Engineer: The target is the molybdopterin synthase sulfur carrier subunit from a Phycisphaerae bacterium, possibly one domain of it.
Target sequence: MAGDNITCTVLLFAKAAEVFGKRETQLTLPVQSTGNDLFGLLSEQVPEFAQLKCTCAIAVNKTLCSFETPIEDKAVVAILPPVSGG
Starting binder, our first reference: SLRNLKSSAMRRLLRKSLRSIRREYRRLRRAGMSRREIRRELNIYLRLLLANAEEAIREAAGGKMSDEQLDTVIEVYVNFFKKEIRRLIRRLLQ

This is the structural model for those sequences.
């Protein structure tokens, strides 16, 4: 049905790109999906990715947000590992 | 919220910036400046704090990603810092 899914672009930086094997991927998610749902889907594709969630930040359209924030259709989502070794 | 910053280095940088704004606010208040004048001065100071944040991120992440990726990371964090510092400025000035 119209409006049942959203499509987003996921940008993966540094360690996240290394673990996932790509710097960019496209995802289709149900409407009202959050960063938690997006991260879960990435982790289903690459199980080792699940370990990164506690250390990665998420940005939606260049805005840093919580993993509980809903993702709008056609959003660009960035998964940001820690900037320094921390 | 600071919880969105998963990096301890980024949290420390933001906290330092917020402390600097509070210190500057108190200085301007002691100087007898009006609310409007304090807002103007704190917004100028905000721009300096954001430039310092950008430099700090470039130093920490330089060479670890492409320039394009680094520009994106800087924009994300600087936008967040700007929002948080502006929120504090509004609270201080009611």
């Amino acid at each position: 049905m119209a409006g049942d899914n959203i499509t987003c672009t996921v940008l993966l930086f540094a360690k996240a790109a290394e673990v996932f094997g790509k710097r960019e991927t496209q995802l289709t998610l149900p409407v009202q999906s959050t960063g938690n749902d997006l991260f879960g889907l990435l982790s289903e594709q690459v199980p080792e990715f699940a370990q990164l969630k506690c250390t990665c930040a998420i940005a939606v359209n260049k805005t840093l947000c919580s993993f509980e924030t809903p993702i709008e259709d056609k959003a660009v989502v960035a998964i940001l590992p820690p900037v320094s070794g921390g | 919220s600071l919880r969105n910053l998963k990096s301890s280095a980024m949290r420390r940088l933001l906290r330092k910036s917020l402390r600097s704004i509070r210190r500057e606010y108190r200085r301007l208040r002691r100087a007898g400046m009006s609310r409007r004048e304090i807002r103007r001065e704190l917004n100028i100071y905000l721009r300096l704090l954001l430039a310092n944040a950008e430099e700090a991120i470039r130093e920490a992440a330089g060479g670890k990603m492409s320039d394009e990726q680094l520009d994106t990371v800087i924009e994300v964090y600087v936008n967040f810092f700007k929002k948080e510092i502006r929120r504090l400025i509004r609270r201080l000035l009611q």
Structures and binding verdicts here are all computed, the verdicts coming from scores of modelled interfaces, and none is a measurement. The first round makes three substitutions in the binder: A to V at position 9 in helix 1, and E to D at position 75 and F to L at position 80, both in helix 3. What happens?

Analyst: The variant is predicted to bind more weakly than the reference, so the reference stays. In the reference, binder E75 forms a salt bridge with target K62, F80 packs against target L64, and A9 only grazes target S84. The variant has no reliable modelled placement, so its new contacts can't be read. One plausible factor is size: D is shorter than E, and L lacks the aromatic ring of F. The three changes can't be separated.

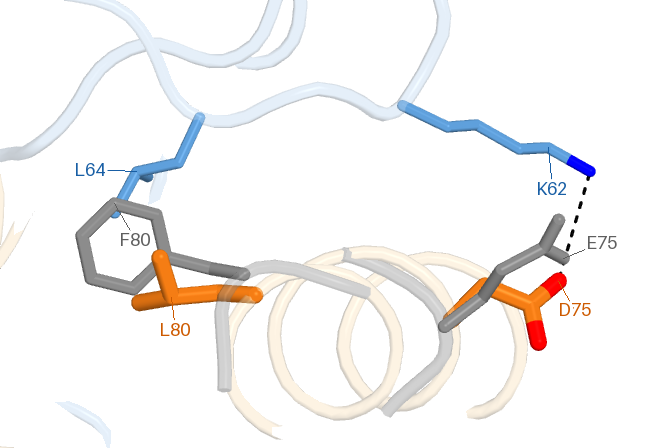
Binder substitutions E75D and F80L near target K62 and L64, with the old side chains in gray, the new ones in orange and the target in blue. Only one of the repeated predictions is pictured each time, with dashes for its possible hydrogen bonds; the discussion ignores those that don't recur across predictions.

Engineer: The next round changes one residue in helix 3: Q to E at position 69. How does it compare?

Analyst: It is predicted to bind more tightly, and E69 is carried forward in a new reference. Q69 already packs against target F13. E69 keeps that contact and adds a salt bridge with target R23. The likely reason is charge: Q is neutral, whereas E can pair with the positive R23.

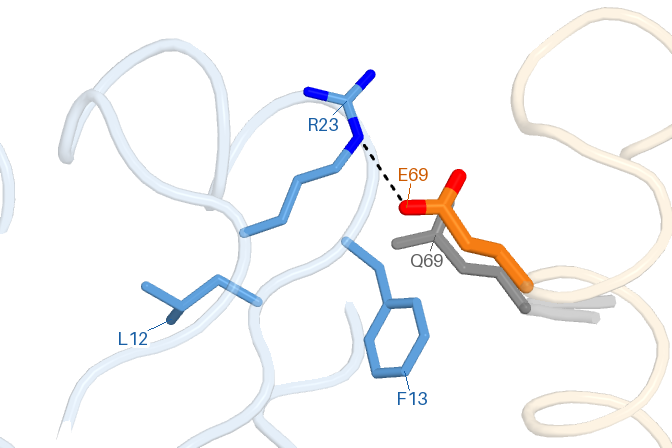
Binder substitution Q69E beside target L12, F13 and R23.

Engineer: Now a small change in helix 2: A to S at position 56.

Analyst: Predicted binding is essentially unchanged, so the reference stays as it is. Neither A56 nor S56 holds a steady contact with the target. The model does show binder Y77 gaining a hydrogen bond to the backbone of target P81, but that brings no clear benefit. A small substitution away from the contacts probably has little to act on.

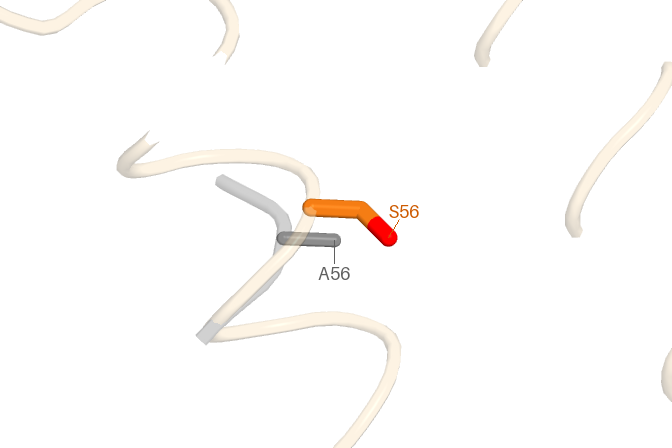
Binder substitution A56S, with no target residue close enough to be drawn.

Engineer: This round combines N to R at position 4 in the N-terminal loop, R to A at position 27 in helix 1, and A to G at position 61 in helix 2. Where does it land?

Analyst: About level with the reference in predicted binding, so none of the three is kept. N4 packs on target L64 and C65 and hydrogen-bonds to the backbone of S66. R4 keeps the packing but bonds to the backbone of L64 instead, which may be why the swap costs little. Positions 27 and 61 have no steady target contact before or after. Elsewhere, binder M65 gains contacts with target F13 and P81. Any gains and losses among the three could be cancelling out, and this round can't show whether they are.

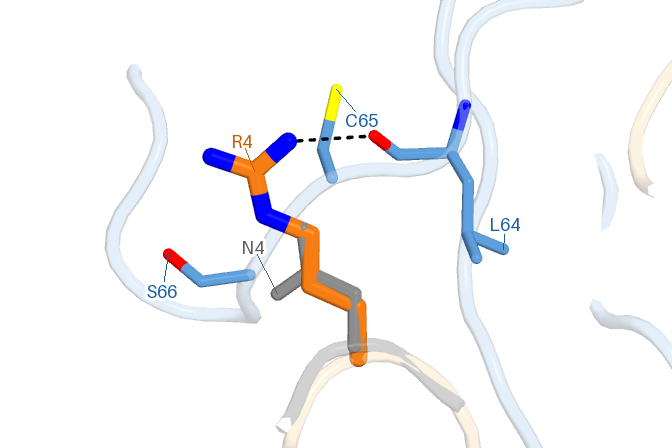
Binder substitution N4R near target L64, C65 and S66.

Engineer: Back to the N-terminal loop for a single substitution: L to D at position 5.

Analyst: This one is predicted to bind far more weakly, and the reference stands. L5 packs against target L64, greasy side chain to greasy side chain. With D5 the model finds no placement it can trust. Because this is the only change, the loss belongs to it, and the probable cause is a negative charge replacing a hydrophobic group beside a leucine.

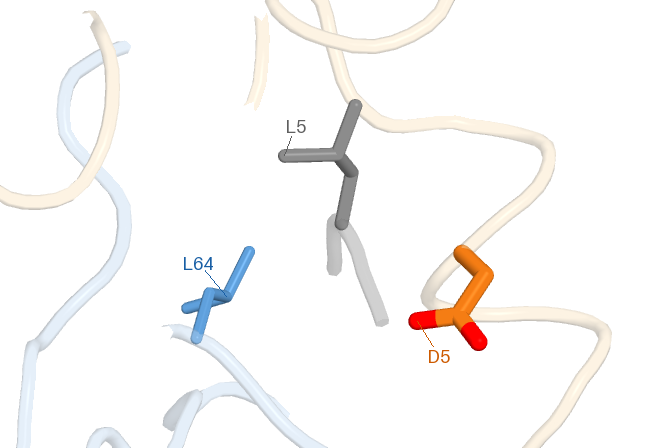
Binder substitution L5D near target L64, with the variant laid onto the earlier design's pose.

Engineer: Next, A to G at position 61, this time alone.

Analyst: By itself it is predicted to bind more tightly, and G61 joins E69 in the reference. Neither A61 nor G61 touches the target steadily, so the direct contacts don't explain the gain. The one recorded change is that binder M65, in the loop just after helix 2, now packs on target F13. Perhaps the smaller glycine lets that nearby loop settle better, but that is only an inference. The earlier trio containing G61 was neutral, which suggests that R4, A27 or both held it back.

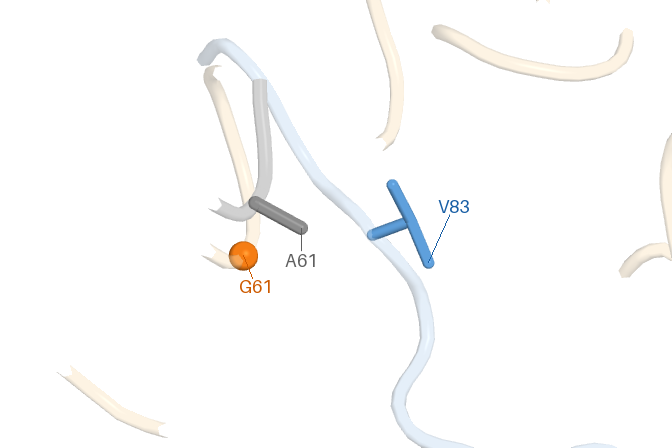
Binder substitution A61G, with target V83 drawn.

Engineer: Three together now: L to E at position 5 and K to Y at position 6 in the loop, plus E to R at position 75 in helix 3.

Analyst: The trio is predicted to bind far more weakly, so nothing carries over. In the reference, L5 packs on target L64. K6 packs on target C56, A57 and F67 and hydrogen-bonds to the backbone of K53 and C56, while E75 pairs with target K62. The variant yields no dependable pose. Charge is a reasonable suspect, since E5 puts an acid beside L64 and R75 sets a positive group near the positive K62. The shares of the blame remain unknown.

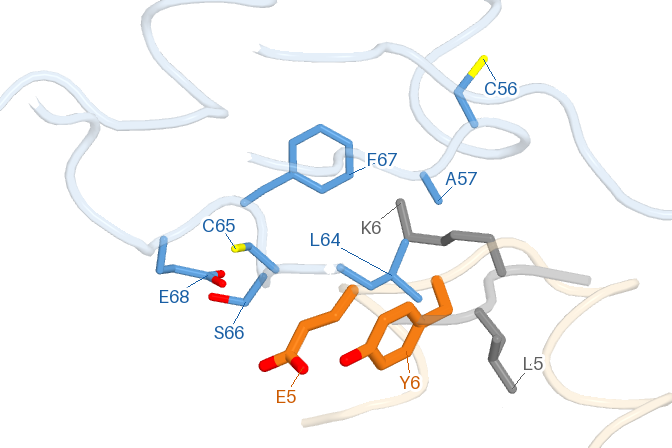
Binder substitutions L5E and K6Y near target C56, A57, L64, C65, S66, F67 and E68.

Engineer: What about A to P at position 9 in helix 1, K to W at position 64 in the loop after helix 2, and K to L at position 83 in helix 3?

Analyst: Together they are predicted to bind more weakly, and the reference is unchanged. P9 packs on target S84, where A9 only brushes V83, S84 and G85. W64 packs on target A14, which K64 hardly reaches. L83 loses K83's faint touch on target T63, and binder K6 no longer packs on target A57. The contacts gained at 9 and 64 don't explain a weaker prediction, and the culprit can't be picked out.

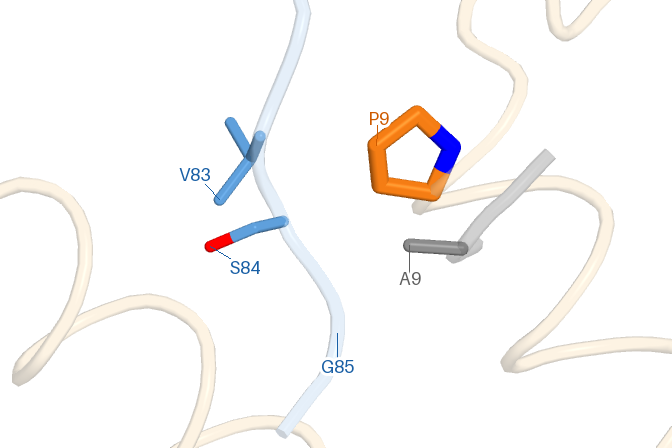
Binder substitution A9P near target V83, S84 and G85.

Engineer: A single substitution in helix 3: V to A at position 76.

Analyst: It is predicted to bind more weakly, so V76 stays. V76 packs on four target residues, A59, K62, L64 and L80, but A76 keeps only L64. Binder N4 and L5 also lose their packing on L64, and K6 loses C56. New contacts appear, including E69 bonding to the backbone of A14 and V73 packing on L80 and P81, but they don't make up the difference. The simplest inference is size: alanine is too small to fill the space valine occupies.

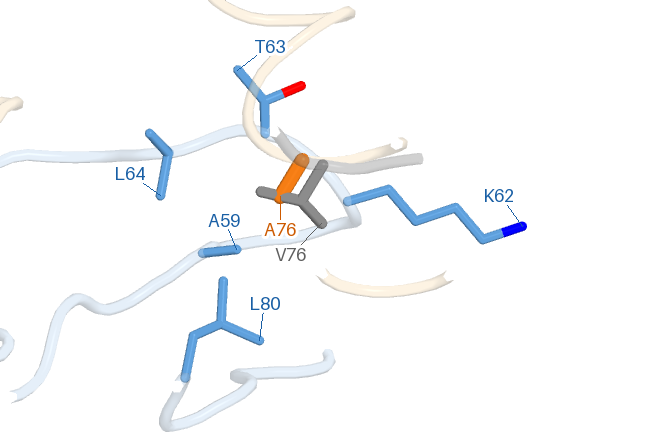
Binder substitution V76A near target A59, K62, T63, L64 and L80.

Engineer: Then I to P at position 57 and A to L at position 60, both in helix 2, with F to L at position 80 in helix 3.

Analyst: Predicted binding falls a long way, and the reference holds. Binder I57 packs on target V83, A60 lightly meets V83 and S84, and F80 packs on L64. No trustworthy pose emerges for the variant. Proline tends to disrupt helices, so P57 may be a large part of the trouble, though the other two changes are not cleared.

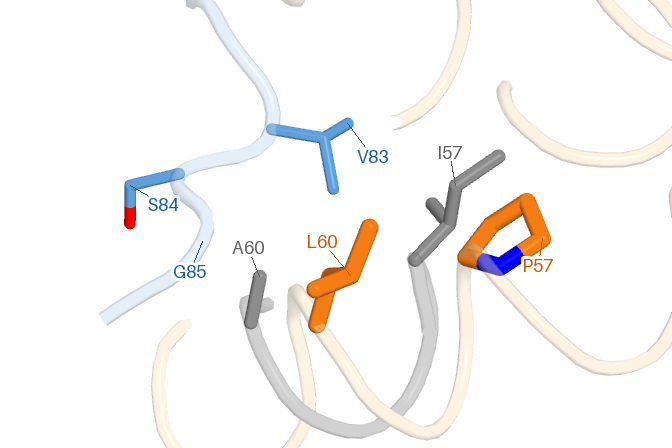
Binder substitutions I57P and A60L near target V83, S84 and G85.

Engineer: This round has A to V at position 9, I to F at position 57, and E to K at position 69.

Analyst: It is predicted to bind far more weakly, and the reference remains. This time the contacts can be read. V9 packs on target S84, and F57 still packs on V83. K69 still packs on F13, but the salt bridge with R23 is gone and two positive groups sit close together. That like-charge clash is a likely contributor. Binder E75 also stops packing on K62. New contacts from S7 and V73 don't rescue the prediction, and the effects of V9 and F57 remain unresolved.

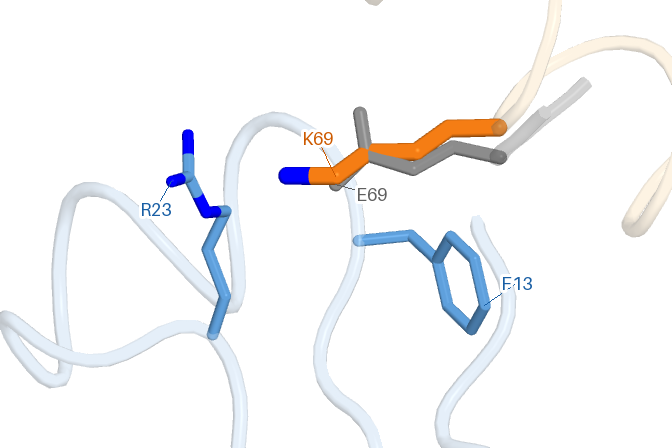
Binder substitution E69K beside target F13 and R23.

Engineer: Position 5 again, alone: L to S.

Analyst: The variant is predicted to bind far more weakly, and L5 is retained. S5 has no steady target contact, the modelled pose shifts, and neighbouring contacts go too: N4 lets go of L64 and C65, and K6 loses its hydrogen bond to the backbone of K53. S is small and polar, so it probably can't replace leucine's hydrophobic contact with L64. Unlike D, it carries no charge, so charge alone can't account for the losses at this position.

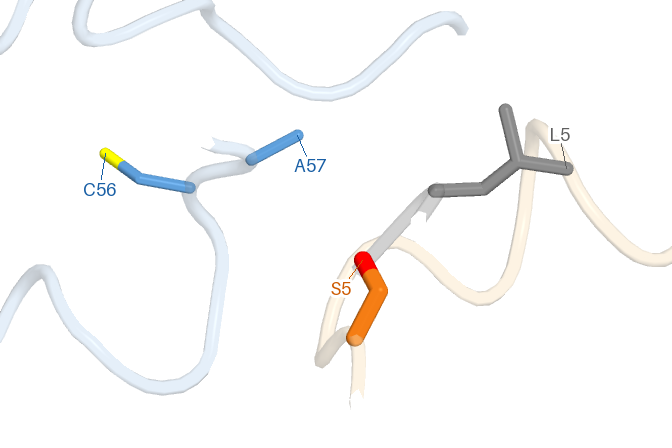
Binder substitution L5S near target C56 and A57, with the old binder laid onto the new pose.

Engineer: Now K to H at position 6, S to M at position 7, and I to A at position 57.

Analyst: Another variant predicted to bind far more weakly, so all three are dropped. K6 packs on target C56, A57 and F67 and hydrogen-bonds to the backbone of K53 and C56. S7 packs on P82 and bonds to its backbone, and I57 packs on V83. The model offers no firm pose for the replacements. M7 can't supply the hydrogen bond that S7's side chain makes, which may matter, but the round doesn't isolate it.

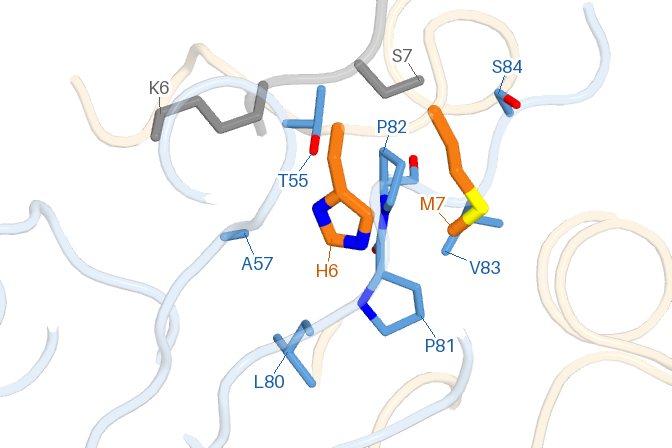
Binder substitutions K6H and S7M near target T55, A57, L80, P81, P82, V83 and S84, with the variant laid onto the earlier design's pose.

Engineer: Consider A to D at position 60 in helix 2, with E to K at position 75 and F to W at position 80 in helix 3.

Analyst: The trio is predicted to bind far more weakly, leaving the reference in place. A60 skims target V83 and S84, E75 is salt-bridged to K62, and F80 packs on L64. The variant's pose is too uncertain to read. K75 would put like charge near K62, a fair suspect, but D60 and W80 changed as well.

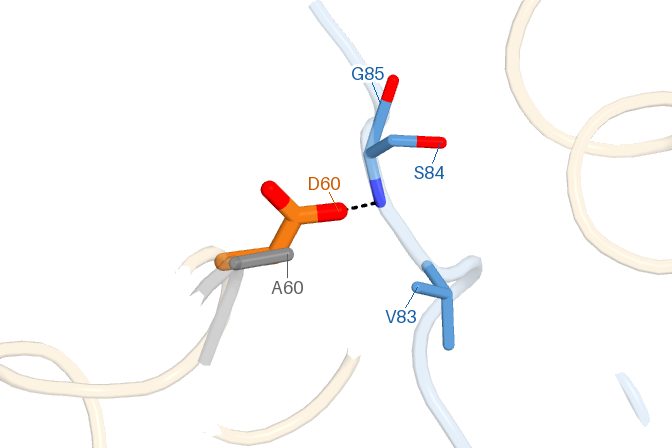
Binder substitution A60D near target V83, S84 and G85.

Engineer: Next come N to L at position 4, K to Y at position 64, and T to I at position 72 in helix 3.

Analyst: This trio is predicted to bind far more tightly, and all three substitutions enter the reference with E69 and G61. L4 packs on target L64, C65 and S66, where N4 reached only the first two. Y64 packs on A14, which K64 barely met, and I72 still packs on F13. Some contacts disappear: L5 with L64, K6 with C56, and M65 with F13. More hydrophobic surface facing a largely greasy site is the likely reason, but the round doesn't show which substitution matters most.

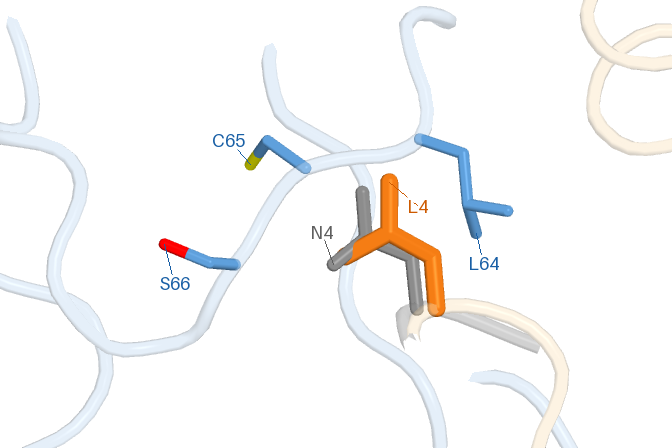
Binder substitution N4L near target L64, C65 and S66.

Engineer: And E to R at position 69, on its own?

Analyst: It is predicted to bind more weakly, so E69 stays. R69 packs on target F13 and R23 and gains hydrogen bonds to the backbone of L12 and R23, yet it gives up the salt bridge and brings like charge close to R23. Y64 also loses A14, and Y77 loses its bond to the backbone of P81. The charge conflict probably outweighs the new hydrogen bonds.

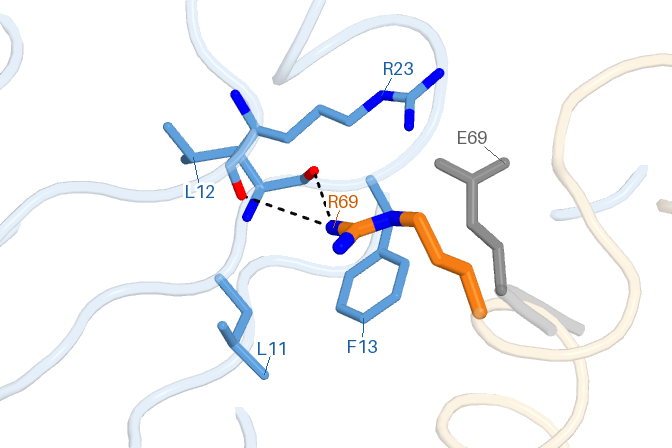
Binder substitution E69R beside target L11, L12, F13 and R23.

Engineer: Which design is the overall best, and what does it teach?

Analyst: The best is the reference carrying L4, G61, Y64, E69 and I72, predicted to bind far more tightly than the starting design.
Best design: SLRLLKSSAMRRLLRKSLRSIRREYRRLRRAGMSRREIRRELNIYLRLLLANAEEAIREAGGGYMSDEELDIVIEVYVNFFKKEIRRLIRRLLQ

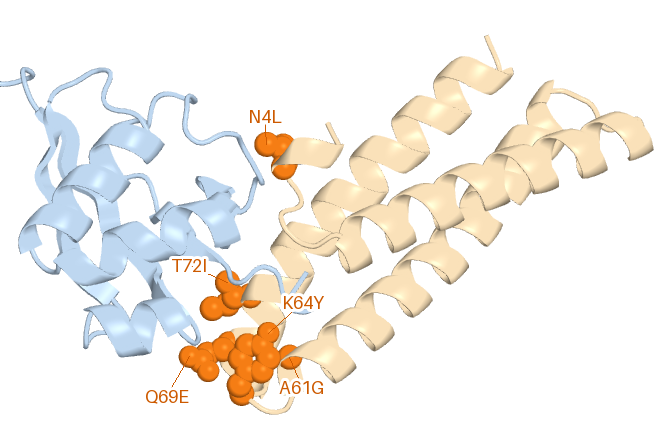
The whole complex, with the target in pale blue, the binder in pale orange and the side chains that differ from the start as orange spheres.

Engineer: So what does this target want from a binder?

Analyst: The predictions favor a hydrophobic interface with a few well-matched charges. The clearest lessons come from substitutions tested alone. Position 5 wants leucine, since both D and S are heavily penalized. Position 76 wants at least valine's bulk, facing target A59, K62, L64 and L80. Position 69 wants a negative side chain that pairs with R23 while packing on F13; Q lacks the charge, and R reverses it. Glycine at 61 also helps, for reasons the contacts leave mostly open.

Other lessons are less certain because substitutions came together. Hydrophobic or aromatic side chains at 4, 64 and 72 look favorable as a set, beside L64, A14 and F13. E75 is worth keeping opposite K62, as D, R and K appear only in weaker variants. The same caution protects K6, S7, I57 and F80. Above all, avoid polar or charged replacements at position 5, positive charge near R23 or K62, and trimming V76.